The target is a DUF4410 domain-containing protein from Alphaproteobacteria; the sequence shown may be one domain of it.

Target sequence: MVKLMSAGTLLFAMLAAGSAMAEPLQVNVSFGEAAQKKLEKTYGLREKAVIEEMVVDNLRETLKGGVARVDVVVHDMTANRPTFQELNDKPGLSLQSFGIGGADVSGKAYDAAGNLLGEASYNWTGDIFWADAAWVWSDTDRTLSVFARKLAKAVPG

Starting binder, an 85-residue minibinder: DKEDKIFYKIIEEAIEFIEASLKKIKILKEKIEDDDTEFELKFAKQDAKNFLKQLYSYVPEHNNKNSEIAKEILELYKKLYKLLQ

Structure prediction before any mutation:
């Protein structure tokens, strides 16, 4: 594929190459039934990679060495603003139609031998105070950041 | 075509988001008094970075010549990028 360099792909590769102390954390992201339906029927499937990258970035920033793999399920998420697909499907929509978003997420962390080290879940919805300064997935990203911190606390050491 | 129209609409409307994001970051920088405010500033910067990644992915290769708004977005992007340092 000639288009090997997306902004997200490039940033991910650079982060992985910059980790001289440990092998990159393996993150497996899946979407629950509600989340998958929203991606397929409303938000558009191009948003899937965006959300996956947010999960990976938050976990790699937060978790320490000793965790080799995290399996994450995004059970549900709600966008703060219309996605590209929503704007395409409903010509009257505007990015000024912003609101409150969030996510419902859980995950399990494993060591290199495959032992369960810990697990966490977090379900959060934003508030209206900063809604005009929120982009499409801002409240989802905030949920994922807090989830990563909760998972890190659940892992011994 | 239809995707081009959506792209121009996104650029035109993103200016208000960028301005709101800059205001939020400036307010949070001036009010850093505790860990909660510092945590909010971290999220505001993360929001701006994710917006920039998404906006960059939306720019069609064929359309850098048609939009004064694209130029405004690029200038706001440069300003926001410096604040994210």
């Amino acid at each position: 594929m000639v288009k090997l360099m997306s902004a997200g792909t490039l940033l991910f590769a650079m982060l992985a190459a910059g980790s001289a102390m440990a092998e990159p954390l393996q993150v497996n992201v899946s979407f629950g039934e509600a989340a998958q339906k929203k991606l397929e029927k409303t938000y558009g499937l191009r948003e899937k990679a965006v959300i996956e990258e947010m999960v990976v970035d938050n976990l790699r920033e937060t978790l320490k060495g000793g965790v080799a793999r995290v399996d994450v399920v995004v059970h549900d998420m709600t966008a703060n603003r219309p996605t590209f697909q929503e704007l395409n499907d409903k010509p009257g929509l505007s990015l000024q139609s912003f609101g409150i978003g969030g996510a419902d997420v859980s995950g399990k962390a494993y060591d290199a031998a495959g032992n369960l080290l810990g697990e966490a879940s977090y379900n959060w919805t934003g508030d209206i105070f900063w809604a005009d300064a929120a982009w499409v997935w801002s409240d989802t990203d905030r949920t994922l950041s807090v989830f990563a911190r909760k998972l890190a606390k659940a892992v011994p050491g | 075509d239809k995707e081009d129209k959506i792209f121009y609409k996104i650029i035109e409307e993103a200016i208000e988001f960028i301005e709101a994001s800059l205001k939020k970051i400036k307010i949070l920088k001036e009010k850093i008094e505790d860990d909660d405010t510092e945590f909010e500033l971290k999220f505001a910067k993360q929001d701006a970075k994710n917006f920039l990644k998404q906006l960059y992915s939306y720019v069609p290769e064929h359309n850098n010549k048609n939009s004064e708004i694209a130029k405004e977005i690029l200038e706001l992007y440069k300003k926001l990028y410096k604040l994210l340092q």

Structures and binding effects alike are computed, taken from a structure prediction model's assessment of the interface, and nothing here has been measured.

## Round 1: F43E

The starting design is the first template. This round replaces F43, on the binder's helix 2, with glutamate, and the change is predicted to be neutral. In the template, F43 packs against the target's R142. E43 makes only slight contact with R142, S145 and R149, and the binder's Q46 loses its H-bond to the target's N58. A plausible reason for the even result is charge: an acid facing two arginines may make up for the lost aromatic packing. The template keeps F43.

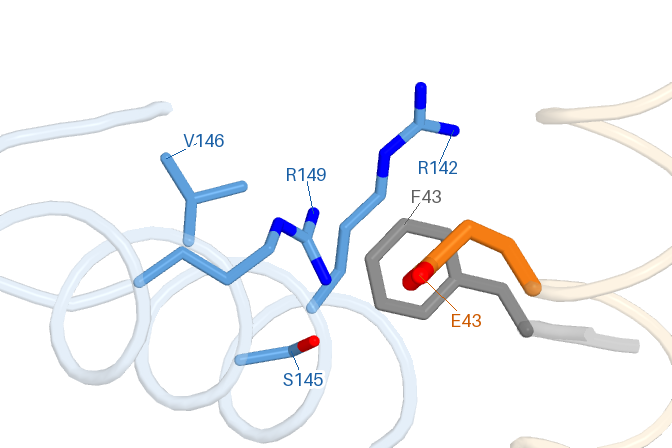
Close-up of F43E, with the old side chain in gray, the new one in orange and the target's R142, S145, V146 and R149 in blue. Dashes in these pictures mark polar contacts in a single prediction; the text counts only contacts that most of the models share.

## Round 2: A20G

A20, on helix 1 of the binder, becomes glycine. The complex is predicted to be destabilized, so alanine stays. A20 sits against D132 and A133 in a target loop. The model gives no dependable contacts for G20, so the comparison rests on the template alone. The likely problem is size: alanine's methyl group is small, but it is all the side chain there is to fill this spot, and glycine removes it.

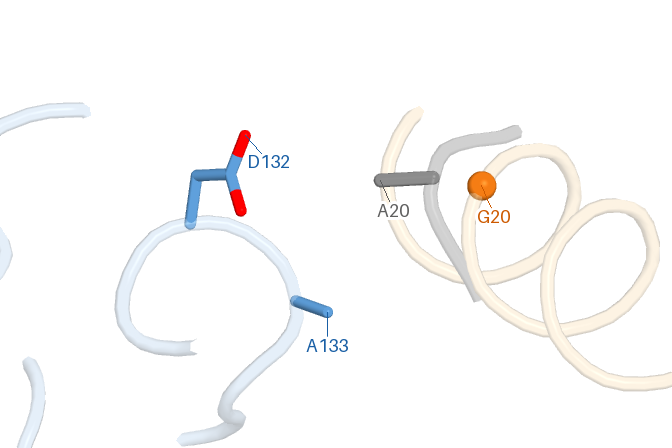
Close-up of A20G beside the target's D132 and A133.

## Round 3: E40L

Here E40, on helix 2 of the binder, is exchanged for leucine. This variant is predicted to bind far worse, and the template is unchanged. E40 forms a salt bridge with R142 on a target helix. Where L40 would settle is not modelled clearly enough to list its contacts, but leucine has no charge and cannot form that bridge. Losing it is the probable cause, at least in this template, where the bridge is present.

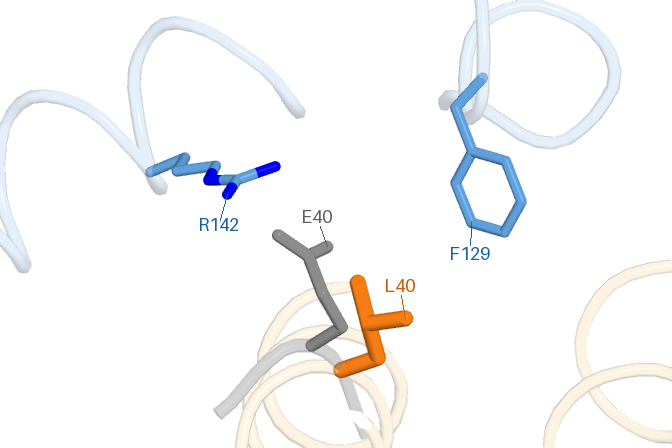
Close-up of E40L with the target's F129 and R142.

## Round 4: K24M

K24 lies on the binder's helix 1, and this change makes it methionine. It is predicted to be deleterious, and lysine is retained. The template's K24 packs along the target's W130 and A133. Methionine is also long and flexible, but it is uncharged. Because the new side chain has no trustworthy placement, the contacts cannot say whether the missing charge or something else is responsible.

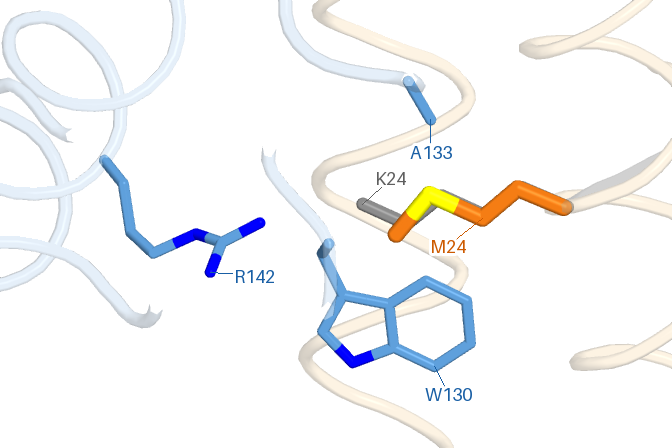
Close-up of K24M with the target's W130, A133 and R142.

## Round 5: I10V

At I10, on helix 1 of the binder, valine takes the place of isoleucine. The effect is predicted to be negligible, and the template carries on with isoleucine. I10 packs on the target's L87 and L95; V10 keeps L95 but gives up L87. Q46 also loses its H-bond to N58. Valine is slightly smaller but just as nonpolar, which may be why so little changes.

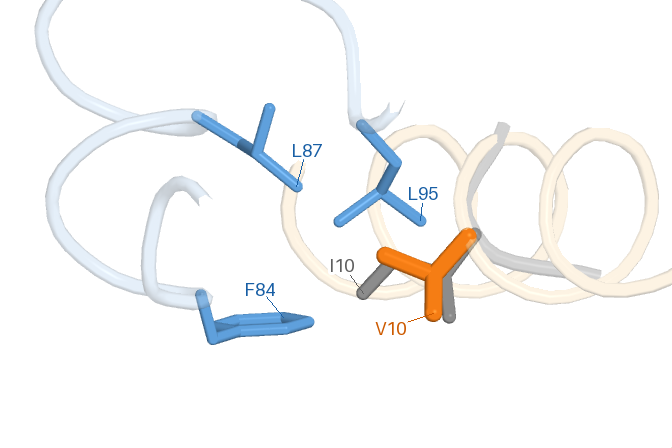
Close-up of I10V against the target's F84, L87 and L95.

## Round 6: Q54Y

Q54, on the binder's helix 2, is changed to tyrosine. The complex is predicted to be greatly stabilized, and Q54Y becomes part of the template.

Q54 had an H-bond to the target's W135 and packed on it. Y54 still packs on W135 and now also touches E47, V50, F84 and V136. It adds H-bonds to E47 and to the backbone of F84. The binder shifts as a whole: D47 and N50 now pack on W135, and the backbone of S57 forms an H-bond to R46. In exchange, E3 loses F84, and I6 loses both F84 and L87. The probable advantage is that tyrosine joins a broad aromatic ring to a polar hydroxyl, suiting a site that offers both greasy and polar partners.

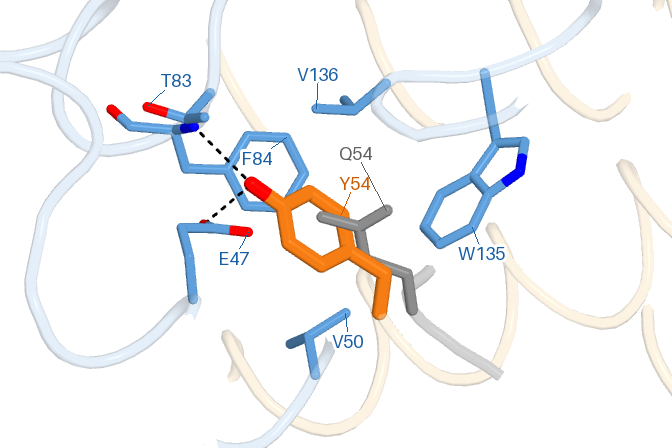
Close-up of Q54Y among the target's E47, V50, T83, F84, W135 and V136.

## Round 7: Y58F

Y58, one helical turn past Y54 on the binder's helix 2, becomes phenylalanine. The new version is predicted to bind worse, so Y58 stays. In the current template Y58 packs on the target's F84. F58 keeps that contact and adds R46, while the binder shifts again. E16 gains an H-bond to Q96, F39 packs on R149 and E40 pairs with R142, but K53 loses its salt bridge with D57. Since packing on F84 survives, the missing hydroxyl is a reasonable suspect, although no H-bond from Y58 is listed in this template.

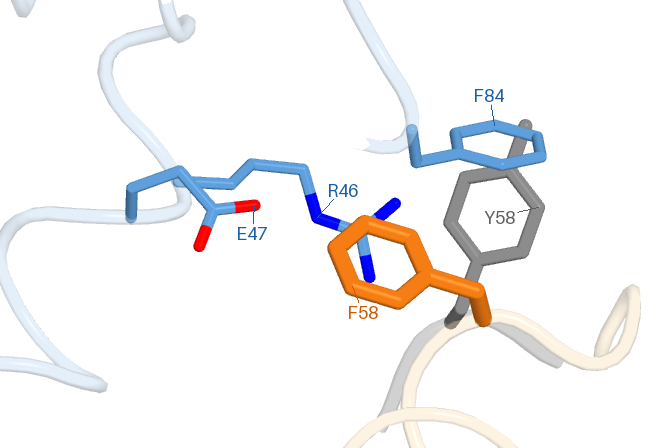
Close-up of Y58F with the target's R46, E47 and F84.

## Round 8: D47Y

This round puts tyrosine at D47, on helix 2 of the binder. It is predicted to be strongly deleterious, and the template keeps its aspartate. D47 packs on the target's W135 and has an H-bond to S138, though it also sits close to D141, another negative charge. Y47 removes that repulsion and packs on A134, W135 and S138, but the H-bond disappears. Around it, F17 loses A134 and W135, and Q46 loses its H-bond to D141, while F43 gains contact with W130. Tyrosine's bulk probably pushes these neighbors out of place.

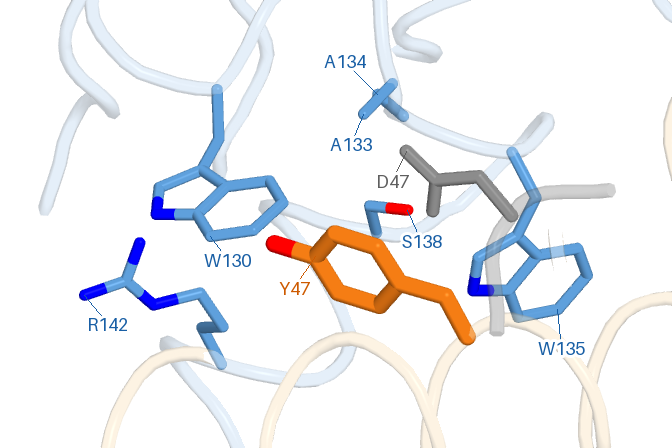
Close-up of D47Y with the target's W130, A133, A134, W135, S138 and R142.

## Round 9: Y58I

Position 58 of the binder is changed again, this time to isoleucine. The complex is predicted to be destabilized, and tyrosine remains. I58 still packs on F84, but the binder moves, Y54 loses its own contact with F84, and K53 loses the salt bridge with D57. New polar contacts appear: E16 with Q96, E40 with R142, and K42 with the target's E61. They evidently do not compensate. Like phenylalanine, isoleucine lacks the hydroxyl, which fits both results at this position.

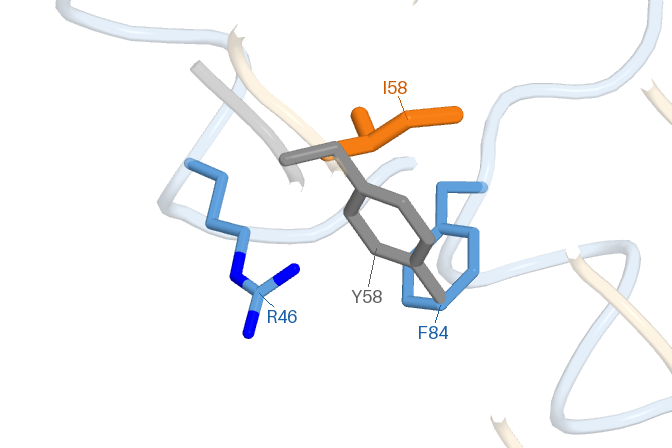
Close-up of Y58I with the target's R46 and F84.

## Round 10: K53N

K53, on the binder's helix 2, is replaced by asparagine. Binding is predicted to be worse, and K53 is kept. The lysine forms salt bridges with two acids on a target helix, E53 and D57. N53 has no lasting contact with the target. The binder shifts and picks up F39 on R149, along with salt bridges from E40 to R142 and K42 to E61. The simplest explanation is charge: asparagine is neutral and cannot pair with the two acids.

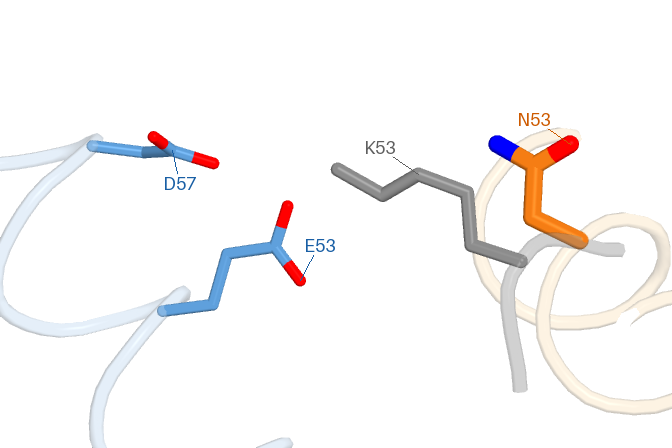
Close-up of K53N with the target's E53 and D57.

## Round 11: L55I/Y58I

Two changes on helix 2 come together, L55I and Y58I. The pair is predicted to be deleterious, and neither enters the template. Both original residues pack on the target's F84. I58 retains that contact, whereas I55 makes none that lasts. The backbone of S57 also loses its H-bond to R46, despite gains by E13 on S94, K24 on A133 and F39 on R149. Y58I is already unfavorable by itself, so the share owed to L55I is unknown; leucine and isoleucine differ only in shape.

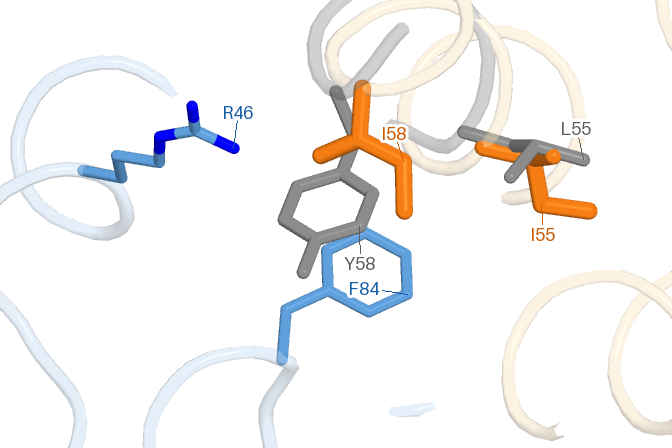
Close-up of L55I/Y58I with the target's R46 and F84.

## Round 12: I10T

I10, on helix 1, is now changed to threonine. This is predicted to be worse for binding, and the template retains isoleucine. In the shifted pose, I10 packs on the target's F84 and L87. T10 touches both and L95 as well, so its contact list is actually longer. E40 gains W130, while the S57 backbone loses its H-bond to R46. Threonine is close to valine in size but more polar, and valine was neutral here, albeit in the earlier template. Polarity in a greasy patch is therefore the likelier fault.

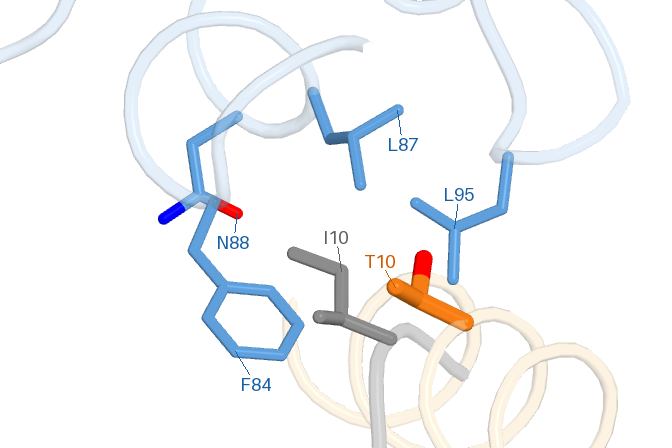
Close-up of I10T with the target's F84, L87, N88 and L95.

## Round 13: K24Y

The binder's K24 is revisited, with tyrosine in place of lysine. The result is predicted to bind better, and K24Y joins Q54Y in the template. The contacts give little hint of why. K24 had a salt bridge with the target's D132, and Y24 merely grazes A133. F17 also loses A134, and Q46 loses its H-bond to D141. On the other side, E13 gains S94 and E40 gains W130. Losing lysine's charge is evidently not fatal here, but methionine did poorly in the earlier template, so a neutral side chain is not enough in itself. The cause remains open.

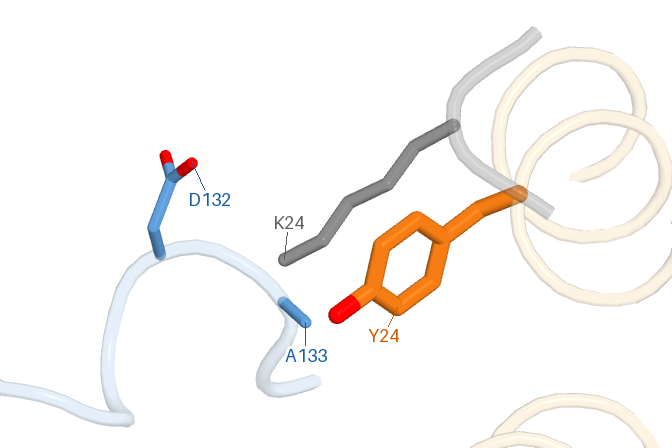
Close-up of K24Y with the target's D132 and A133.

## Round 14: I11A/Y58W

This round pairs I11A on helix 1 with Y58W on helix 2. Together they are predicted to destabilize the complex, and the template is left alone. Position 11 has no lasting target contact before or after. W58 packs on F84 and adds R46 and Q85; elsewhere F17 gains A134, D47 gains an H-bond to W135, and K53 packs on L15. More contacts do not bring a better prediction. Tryptophan is aromatic but has no hydroxyl, consistent with the other replacements at 58, though I11A may contribute too.

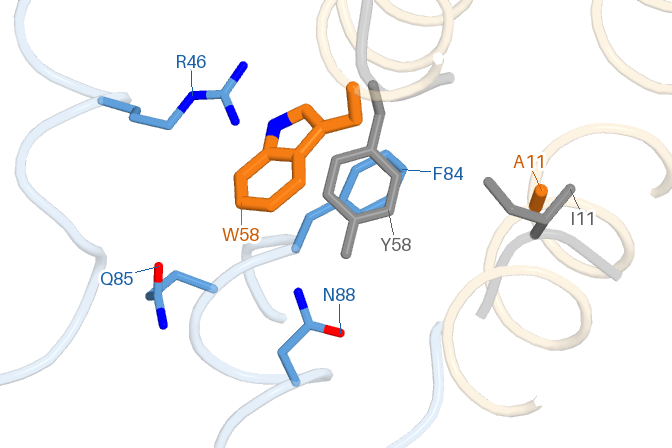
Close-up of I11A/Y58W with the target's R46, F84, Q85 and N88.

## Round 15: F51M

F51, on the binder's helix 2, becomes methionine. It is predicted to be deleterious, and phenylalanine stays. F51 packs on the target's F84, L95 and W135; M51 keeps the last two but loses F84. Several neighbors improve: K9 makes an H-bond to the backbone of L93, F17 packs on A133 and A134, and D47 no longer crowds D141. Even so, the prediction falls, perhaps because methionine has no aromatic ring to offer F84 and W135.

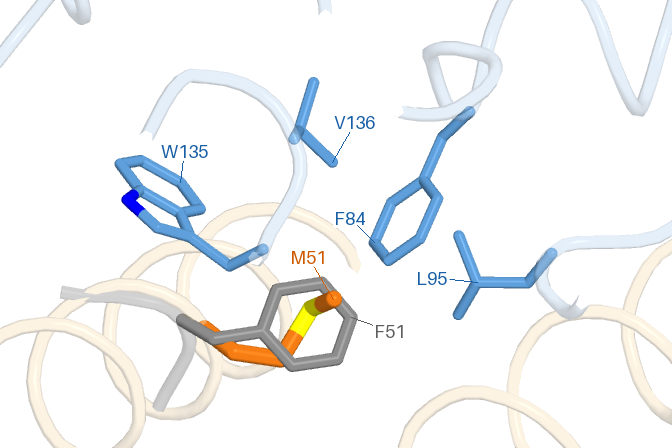
Close-up of F51M with the target's F84, L95, W135 and V136.

## Round 16: D47N/Y54V

Two helix 2 residues change at once, D47 to asparagine and Y54 to valine. The double variant is predicted to bind far worse, and both originals remain. D47 supplies the H-bond to S138 and packing on W135. Y54 packs on five target residues and has H-bonds to E47 and the F84 backbone. The variant's own contacts are too uncertain to read. Valine lacks both the ring and the hydroxyl of tyrosine, a likely source of trouble, but the two changes cannot be separated.

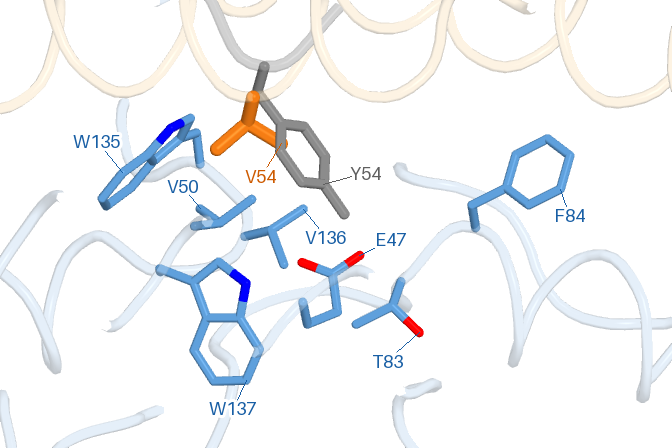
Close-up of Y54V, from the D47N/Y54V pair, with the target's E47, V50, T83, F84, W135, V136 and W137.

## Round 17: F39G/Y56R

F39G and Y56R, both on helix 2, are tried as a pair. They are predicted to make essentially no difference, and the template stays as it is. F39 only brushes the target's R142, and Y56 has no lasting contact; neither replacement gains one. Elsewhere F17 packs on L95, and the binder's E61 forms a salt bridge with the target's R46. The flat result probably reflects how little these two side chains meet the target, though opposing effects could also cancel.

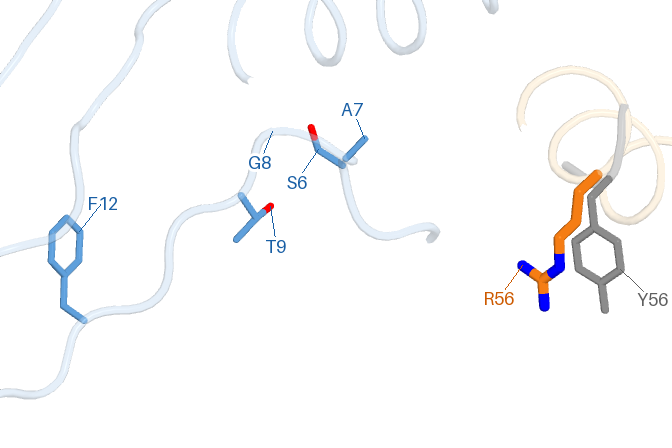
Close-up of Y56R, from the F39G/Y56R pair, with the target's S6, A7, G8, T9 and F12.

## Round 18: E40K/K45L

The binder's helix 2 takes two changes, E40K and K45L. The pair is predicted to be beneficial, and both enter the template. E40 no longer has its salt bridge with R142 in this template; it packs on W130, and K40 gives that up. Position 45 has no lasting contact either way. F17 gains L95, F51 loses it, and D47 is no longer crowded by D141. That relief might help, but it also accompanied the unfavorable F51M, so the contacts do not settle the matter. Nor can the gain be assigned to one change.

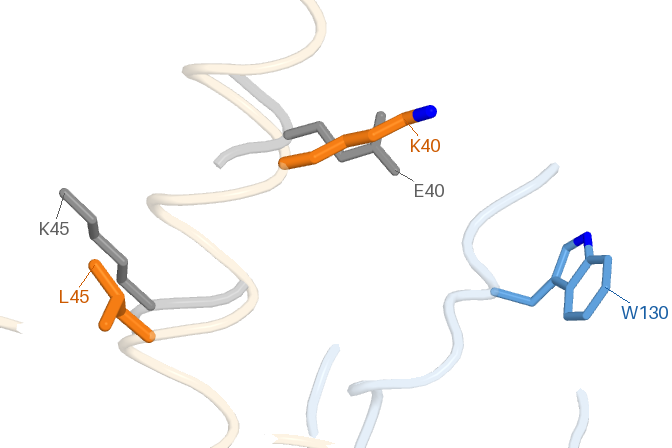
Close-up of E40K/K45L with the target's W130.

## What this target wants from a binder

The best design overall is the template after this last round, carrying Q54Y, K24Y, E40K and K45L. It is predicted to bind far better than the starting design.

Final binder sequence: DKEDKIFYKIIEEAIEFIEASLKYIKILKEKIEDDDTEFKLKFALQDAKNFLKYLYSYVPEHNNKNSEIAKEILELYKKLYKLLQ

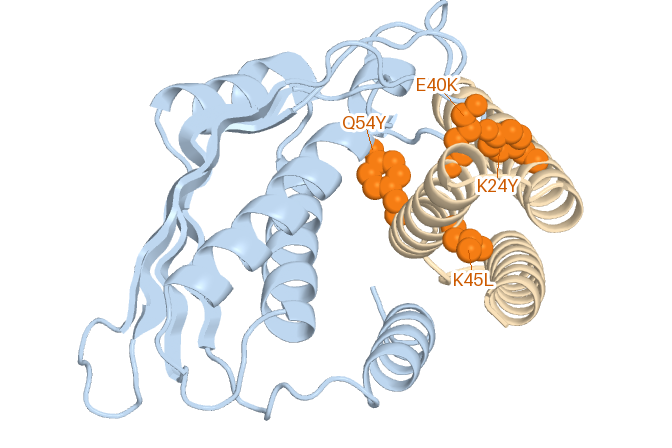
The whole final complex, with the target in pale blue, the binder in pale orange and the side chains that differ from the start shown as orange spheres.

The predictions favor a helix 2 that presents aromatic residues to the target's F84 and W135. Position 54 matters most among those tested: tyrosine packs broadly there and has H-bonds to E47 and the F84 backbone. Position 58 also favors tyrosine, since phenylalanine and isoleucine do worse, as does tryptophan when paired with I11A. Position 51 favors phenylalanine over methionine.

Between these rings, polar residues have their own work. Lysine at 53 answers the acids E53 and D57. Aspartate at 47 reaches S138, and a bulky tyrosine there is strongly disfavored; asparagine was tried only alongside Y54V, so its own effect is unknown.

On helix 1, position 10 calls for a nonpolar side chain against F84 and L87: valine is tolerated, threonine is not. Position 20 favors alanine over glycine. Tyrosine is the best choice seen at 24, for reasons the contacts leave unclear.

Position 40 depends on its surroundings. Leucine was strongly unfavorable while glutamate paired with R142, yet lysine was acceptable in a later template, together with K45L. Position 43 tolerates glutamate, and 39 and 56 look like freer ground, though they were only changed together.

The main things to avoid are stripping the hydroxyl from 58, removing the charge at 53 and placing bulk at 47. A longer contact list is a poor guide by itself, as I10T and I11A/Y58W both show. Whether any of these designs truly binds is still unknown.